Target, the coiled-coil domain-containing protein SCD2-like from Mesangiospermae (possibly a single domain): MKSPGDSKYMEAFELGQEESDDVFFKEAWLIYFWRRAKVHGVEEDIAEERLQFWISRSGQTPTSHDAVDVERGLIELRKLGIEQQLWEASRKEVEQASSAHIGNDVAETDSP

Starting antibody Fv: VH: QVQLQESGPGLVKPSETLSLTCTVSGFSIDRNFWHWVRQAPGKGLEWLGVIIFFGFTDYNTPFTSRLTISVDTSKNQFSLKLSSVTAADTAVYYCARYGQRGLSHWGQGTLVTVSS VL: EIVLTQSPDFQSVTPKEKVTITCRASQSVSNLLHWYQQKPDQSPKLLIKHVSTLHSGIPSRFSGSGSGTDFTLTINSLEAEDAATYYCQQYLPYPFTFGQGTKLEIK

Backbone model:
Amino acid sequence: MKSPGDSKYMEAFELGQEESDDVFFKEAWLIYFWRRAKVHGVEEDIAEERLQFWISRSGQTPTSHDAVDVERGLIELRKLGIEQQLWEASRKEVEQASSAHIGNDVAETDSP
Amino acid sequence: QVQLQESGPGLVKPSETLSLTCTVSGFSIDRNFWHWVRQAPGKGLEWLGVIIFFGFTDYNTPFTSRLTISVDTSKNQFSLKLSSVTAADTAVYYCARYGQRGLSHWGQGTLVTVSS
Amino acid sequence: EIVLTQSPDFQSVTPKEKVTITCRASQSVSNLLHWYQQKPDQSPKLLIKHVSTLHSGIPSRFSGSGSGTDFTLTINSLEAEDAATYYCQQYLPYPFTFGQGTKLEIK
Repeated sequence: MKSPGDSKYMEAFELGQEESDDVFFKEAWLIYFWRRAKVHGVEEDIAEERLQFWISRSGQTPTSHDAVDVERGLIELRKLGIEQQLWEASRKEVEQASSAHIGNDVAETDSP
Repeated sequence: QVQLQESGPGLVKPSETLSLTCTVSGFSIDRNFWHWVRQAPGKGLEWLGVIIFFGFTDYNTPFTSRLTISVDTSKNQFSLKLSSVTAADTAVYYCARYGQRGLSHWGQGTLVTVSS
Repeated sequence: EIVLTQSPDFQSVTPKEKVTITCRASQSVSNLLHWYQQKPDQSPKLLIKHVSTLHSGIPSRFSGSGSGTDFTLTINSLEAEDAATYYCQQYLPYPFTFGQGTKLEIK
């Protein structure tokens, strides 16, 4: 180890079941919202990059480093207001679907 | 140990609303993704939709106008309502939890028959 | 919507044989493809996640491979208890979709 801070950050600790489940939930949350952001055109360039990043991490056994990384990812998601923007977009889609409009609705790919 | 159990009427008349509840035990319904999947007799699995704990939902396209998924955190339950049912909605309905990087926990399933 | 097409629909198999099931997607998917096993009168069971990662408790005779649009589930020495219907599932773009299923029966 080269420095006290580096040695602490270099160690990966085995996670208990509850901690692993928390990481899995946060990963699913990040993948879910970045995918919705991509589909709805919210921060599209960032959304594509982040979606691929979190997909790549979801295939690995989680460690204490993953617990830190998912928290940082959630902070970013909230700072960019992704969840709020997607909530508002979801309400607008519901109103348009209730109005039942032919034509452009067929041209759009919506998820429920 | 996490367990999911579907409950609700096994017979629903055409044009009425199919209503099911999934009771979750051994795990908090908070901080999870909860799914409904159905399987018509002799057919494959069909994904219906998902709810996350704050009420965000996504529904499979054919169901967007008829399907509502909701959560009741005080009862540790989530529910499905499918309006305007027809015989085509006859199926075994499963609730499932997305955890451990997949649909890792499933209920036993409940058959709902749509018939006069 | 991404359509997943499995092959074959049905296969009668002998214990100890190698069995291969394919899943083809109508569009490229990332490696977010799962396999499920469903025995008669039972709920589906998660078998393989992310193309090739075995779920906890799944025997090592099961394996998965593929990428893009073409995916394969392999059973390397079939056991009698493996008689079931197998489904692939994608979850990258909504809606989540399942393949139509592949039923394996023991001769």

The site is largely helical, with an aromatic patch (target F25, W29, Y32, F33 and W87) bordered by the acidic target D22 and the basic target R35 and R36. The heavy chain covers most of this patch, while the light chain reaches target R35, I55 and S58. Numbering is sequential along each chain. All structures and binding effects here are computational predictions, with no experimental measurements behind them.

## Variant 1

Heavy-chain F56→Y and D58→E, both in CDR-H2, are predicted to weaken binding greatly. In the starting design, heavy-chain F56 lies against target F33, R36, L86 and W87, while heavy-chain D58 hydrogen-bonds to target Y32 and pairs with target R36. The variant has no reliable pose, so its contacts cannot explain the loss.

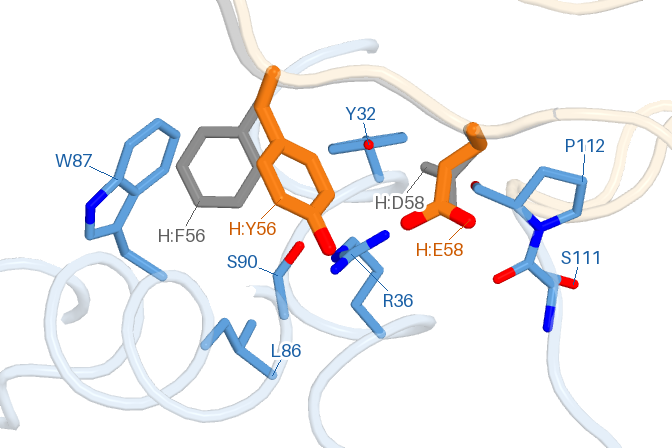
Heavy-chain F56→Y and D58→E laid onto the earlier pose near target Y32, R36, L86 and W87, with old side chains gray, new ones orange and target residues blue. These views use one predicted model apiece and draw its polar contacts as dashes; the text follows the consensus of the predictions, so the two can differ.

## Variant 2

With heavy-chain F54→P and Y59→R in CDR-H2, predicted binding is improved, and this becomes the running best. The phenylalanine rests on target W29, which proline only grazes, and neither residue at heavy-chain 59 holds a steady contact. Heavy-chain I52 and F56 also lose their packing against target F33 and R36, respectively, so the contacts do not explain the gain.

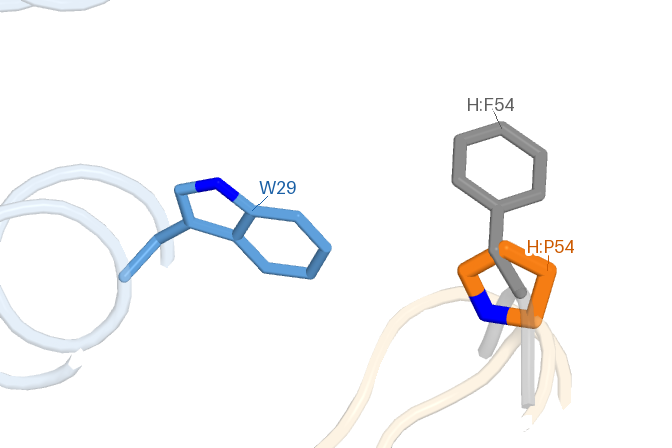
Heavy-chain F54→P beside target W29.

## Variant 3

Combining heavy-chain P54→G and D58→E with light-chain L92→V and P93→D is predicted to be deleterious. Heavy-chain E58 adds a salt bridge to target R36, while the glycine merely brushes target W87. In CDR-L3, the valine gains a backbone hydrogen bond to target R35, but the aspartate loses the proline's backbone bond to that arginine and its packing on target Y32 and R35. Removing two prolines may also loosen the loops.

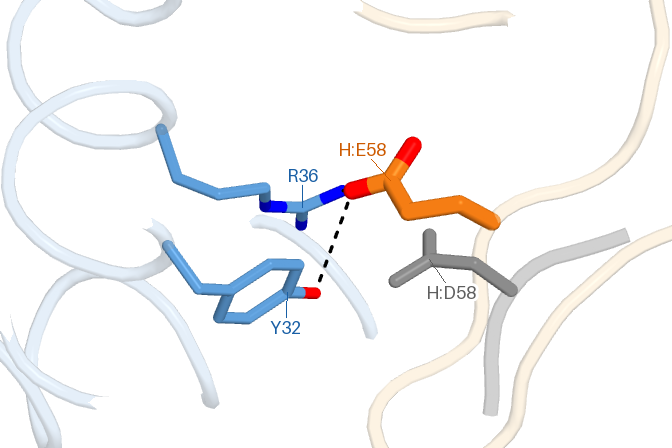
Heavy-chain D58→E with target Y32 and R36.

## Variant 4

The variant carrying heavy-chain R31→W and Q100→S plus light-chain Y91→Q and L92→W is predicted to bind worse. In a shifted pose, heavy-chain W31 meets target W29, heavy-chain S100 hydrogen-bonds to target D21, and light-chain W92 covers target I31 and I55. Light-chain Q91 has no stable partner. These gains may not repay the lost CDR-H1 salt bridge between heavy-chain R31 and target D22.

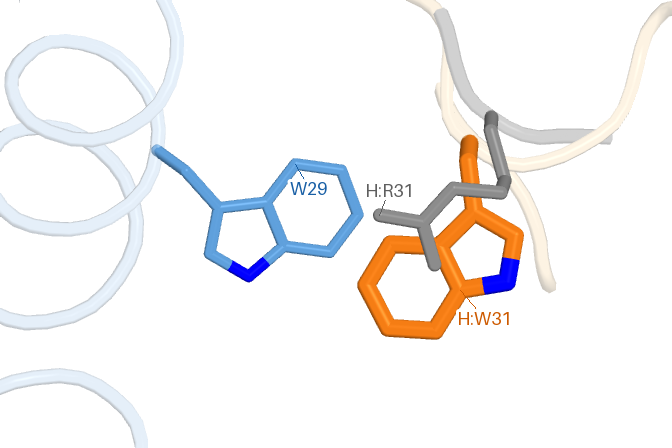
Heavy-chain R31→W near target W29, with the old binder laid onto the new pose.

## Variant 5

Heavy-chain F53→Y, D58→E and Y98→E, together with light-chain P93→D, are predicted to strengthen binding, and all four join the running best. Heavy-chain E58 keeps the hydrogen bond to target Y32 and reaches target R36, while light-chain D93 forms a salt bridge with target R35. Heavy-chain 53 still only skims target W29, and heavy-chain 98 largely lets go of target A28. As the pose moves, heavy-chain R101 loses its salt bridge to target E27.

Matching two adjacent arginines with two carboxylates is a plausible source of the gain. Context matters, though: variant 3 has both acids but lacks the salt bridge to target R35.

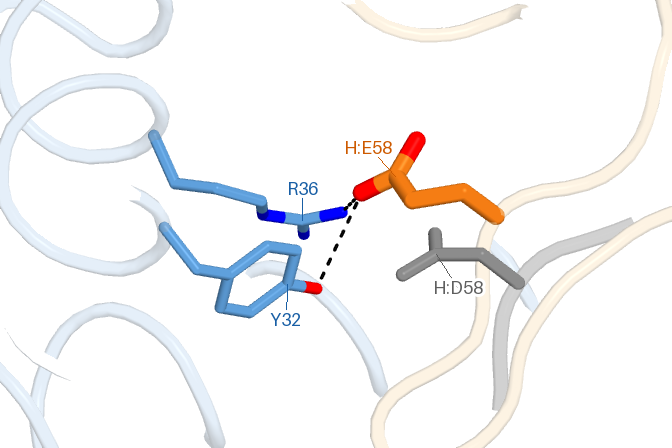
Heavy-chain D58→E alongside target Y32 and R36.

## Variant 6

Predicted binding is sharply reduced by heavy-chain F27→Y, F33→I and F56→Y with light-chain D93→G. Heavy-chain I33 keeps target F25 and A28 but no longer spans target W29 and Y32. Heavy-chain Y56 leaves target L86 and W87 and hydrogen-bonds to target E83. The shifted complex loses the salt bridges to both target arginines, which a new hydrogen bond from heavy-chain Y27 to target D21 apparently cannot offset.

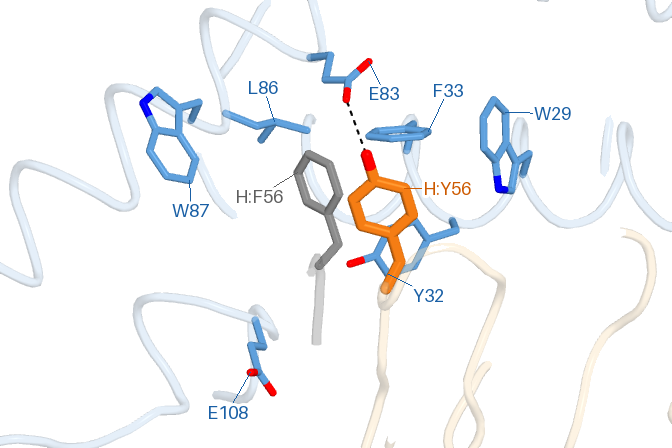
Heavy-chain F56→Y among target W29, Y32, F33, E83, L86 and W87.

## Variant 7

Heavy-chain F56→M and E98→F are predicted to be strongly deleterious. Methionine retains target Y32, F33 and W87 but trades target L86 for S90, and the new CDR-H3 phenylalanine finds no lasting contact. A flexible chain may fill this hydrophobic patch less well than a flat ring, although the second mutation and a change of pose complicate that reading.

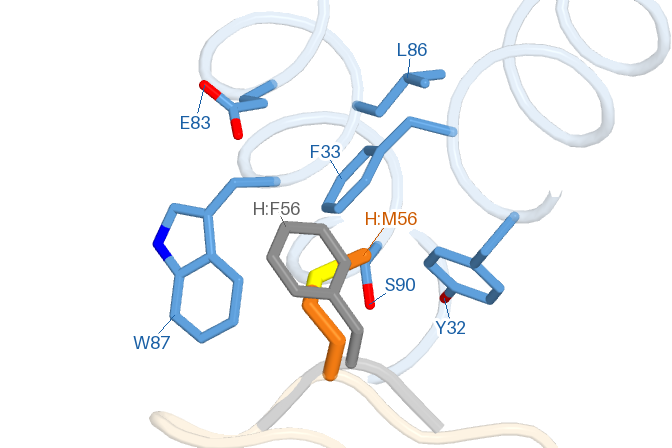
Heavy-chain F56→M with target Y32, F33, L86, W87 and S90.

## Variant 8

With heavy-chain I52→Y, F56→Y and E98→Y and light-chain H50→Q, the Fv is predicted to bind far more weakly. In the running best, heavy-chain I52 sits against target W29, Y32 and F33, sharing the last two with heavy-chain F56, and light-chain H50 touches target G59. No dependable pose emerges, so crowding by the two CDR-H2 tyrosines is only a guess.

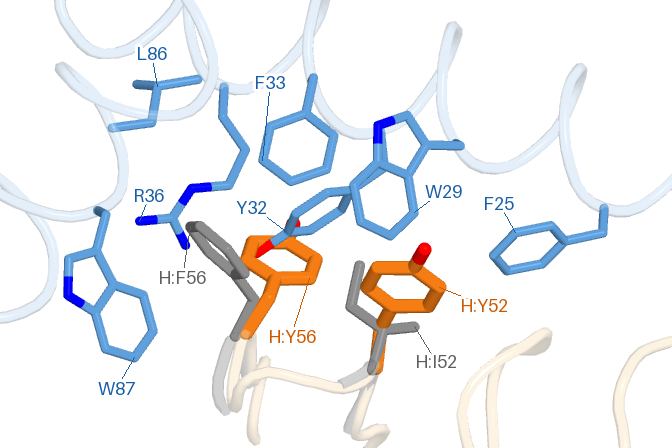
Heavy-chain F56→Y and I52→Y laid onto the earlier pose near target W29, Y32, F33 and W87.

## Variant 9

Heavy-chain F27→I, R31→H and F33→L plus light-chain D93→G are predicted to weaken binding severely. They remove the side chains that form salt bridges with target D22 and R35, along with the CDR-H1 ring that spans target F25, A28, W29 and Y32. Any of these losses could matter, but the variant cannot be placed with confidence.

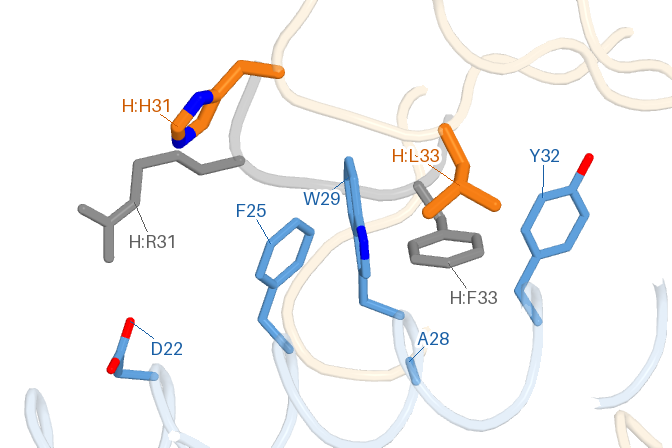
Heavy-chain F33→L and R31→H with target D22, F25, A28, W29 and Y32.

## Variant 10

Pairing heavy-chain I52→L with light-chain D93→I reduces predicted binding. Although the pose shifts, leucine keeps the same partners, target W29, Y32 and F33. Light-chain I93 still lies against target R35 but cannot pair with its charge. The missing salt bridge is the likelier cause, though neither mutation is tested alone.

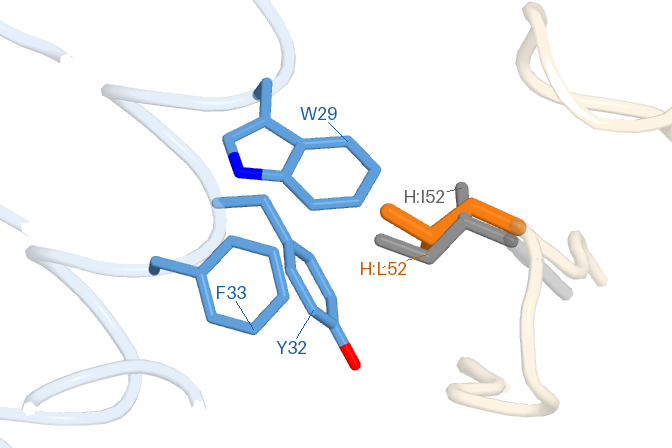
Heavy-chain I52→L against target W29, Y32 and F33.

## Variant 11

An Fv with heavy-chain R31→P, F33→L and R101→Y and light-chain Y94→F is predicted to bind much worse. It again gives up the partner of target D22 and the central CDR-H1 ring. It also alters the residues touching target A28 (heavy-chain 101) and Y32 (light-chain 94). The pose is too uncertain to separate these effects.

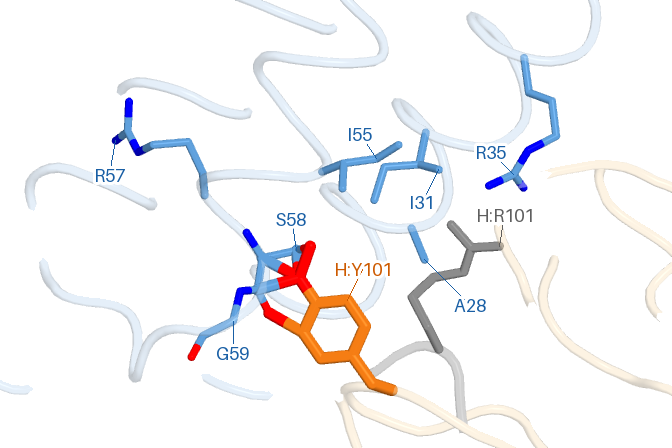
Heavy-chain R101→Y near target A28, I31, R35 and S58.

## Variant 12

Heavy-chain D30→E and I52→V with light-chain V51→T and Y91→F are predicted to be beneficial, and all four are carried forward. The smaller heavy-chain V52 contacts target F25 and W29, where isoleucine contacts target W29, Y32 and F33. The other three new residues have little or no contact with the target.

The pose adjusts, and target Y32 now hydrogen-bonds to the backbone of heavy-chain T57 instead of to heavy-chain E58. Light-chain L92 and Y94 gain packing on target I55 and R35, respectively. These conservative mutations may help by letting neighboring residues settle more closely.

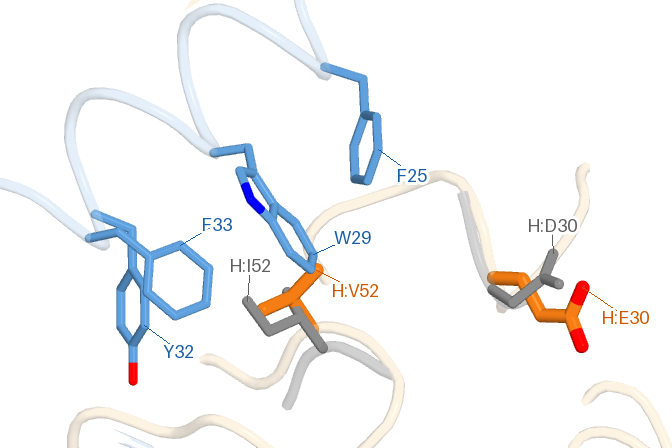
Heavy-chain I52→V and D30→E with target F25, W29, Y32 and F33.

## Variant 13

Predicted binding is greatly reduced with heavy-chain E30→Y, F33→Y and R97→Y and light-chain L92→D. In the running best, heavy-chain R97 pairs with target D21, heavy-chain F33 sits in the aromatic patch, and light-chain L92 leans on target I55. Losing a charge pair while adding polar groups at hydrophobic contacts could be costly, but there is no trustworthy pose to confirm it.

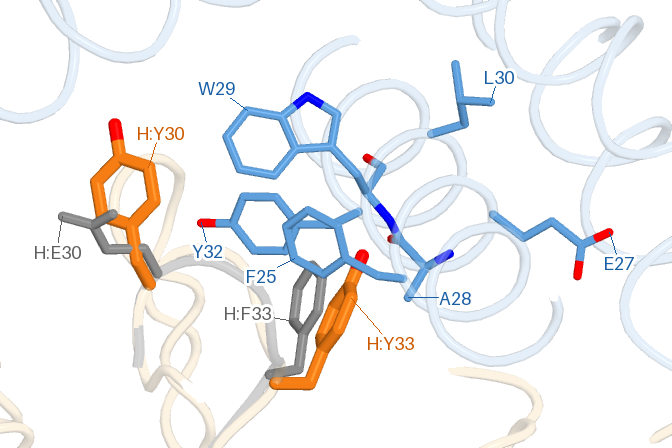
Heavy-chain F33→Y and E30→Y laid onto the earlier pose near target F25, A28, W29 and Y32.

## Variant 14

Heavy-chain E30→F and Q100→I together with light-chain D93→Q and Y94→Q are predicted to be highly deleterious. In the altered pose, heavy-chain F30 finds no steady partner, and heavy-chain I100 simply keeps the contact with target F24. The loss more likely comes from CDR-L3, where light-chain Q93 releases target R35 and light-chain Q94 scarcely reaches target Y32 and R35, both of which the tyrosine covers.

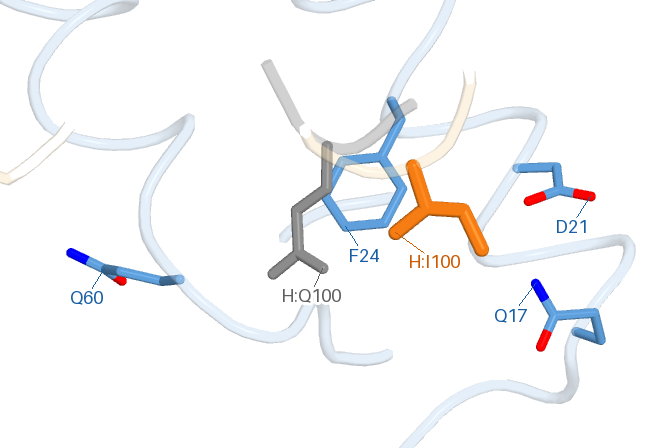
Heavy-chain Q100→I near target Q17, D21, F24 and Q60.

## Variant 15

With heavy-chain Q100→F and light-chain Y94→R, the design is predicted to bind more weakly. Phenylalanine contacts target F24, as glutamine does. Light-chain R94 loses the tyrosine's packing and puts a positive charge beside target R35, so repulsion is a reasonable inference. The pose also moves, taking heavy-chain R101 off target I31.

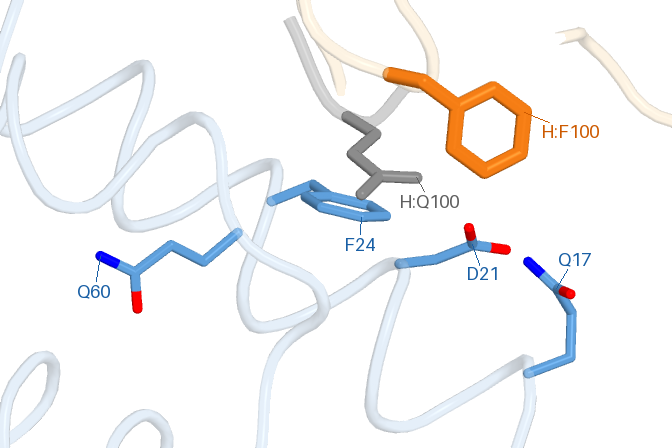
Heavy-chain Q100→F near target Q17, D21, F24 and Q60.

## What the predictions favor

The overall best is variant 12, which is predicted to bind far more tightly than the starting design: VH: QVQLQESGPGLVKPSETLSLTCTVSGFSIERNFWHWVRQAPGKGLEWLGVIVYPGFTERNTPFTSRLTISVDTSKNQFSLKLSSVTAADTAVYYCAREGQRGLSHWGQGTLVTVSS VL: EIVLTQSPDFQSVTPKEKVTITCRASQSVSNLLHWYQQKPDQSPKLLIKHTSTLHSGIPSRFSGSGSGTDFTLTINSLEAEDAATYYCQQFLDYPFTFGQGTKLEIK

It carries heavy-chain D30→E, I52→V, F53→Y, F54→P, D58→E, Y59→R and Y98→E, plus light-chain V51→T, Y91→F and P93→D. These arrive in groups, so their individual contributions are inferred.

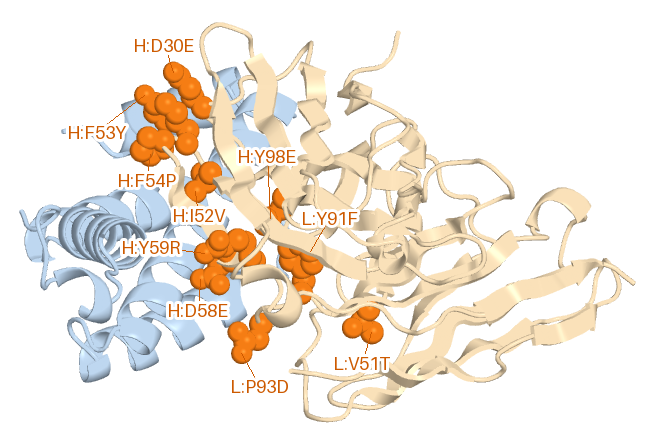
The final complex, with the target pale blue, the binder pale orange and side chains that differ from the start as orange spheres.

The predictions favor a hydrophobic center built on two phenylalanines: heavy-chain F33 against target F25, A28, W29 and Y32, and heavy-chain F56 against target Y32, F33, L86 and W87. Compact heavy-chain V52 and P54 fit alongside them, while light-chain L92 and Y94 extend the packing to target I55 and R35.

Around that center they favor complementary charges, with heavy-chain R31 and R97 facing target D22 and D21, and heavy-chain E58 and light-chain D93 facing target R36 and R35.

They argue against replacing either central phenylalanine, even with tyrosine: every variant that does so is predicted to bind far worse, although each has other mutations too. They also disfavor removing the edge salt bridges or placing a positive charge next to target R35.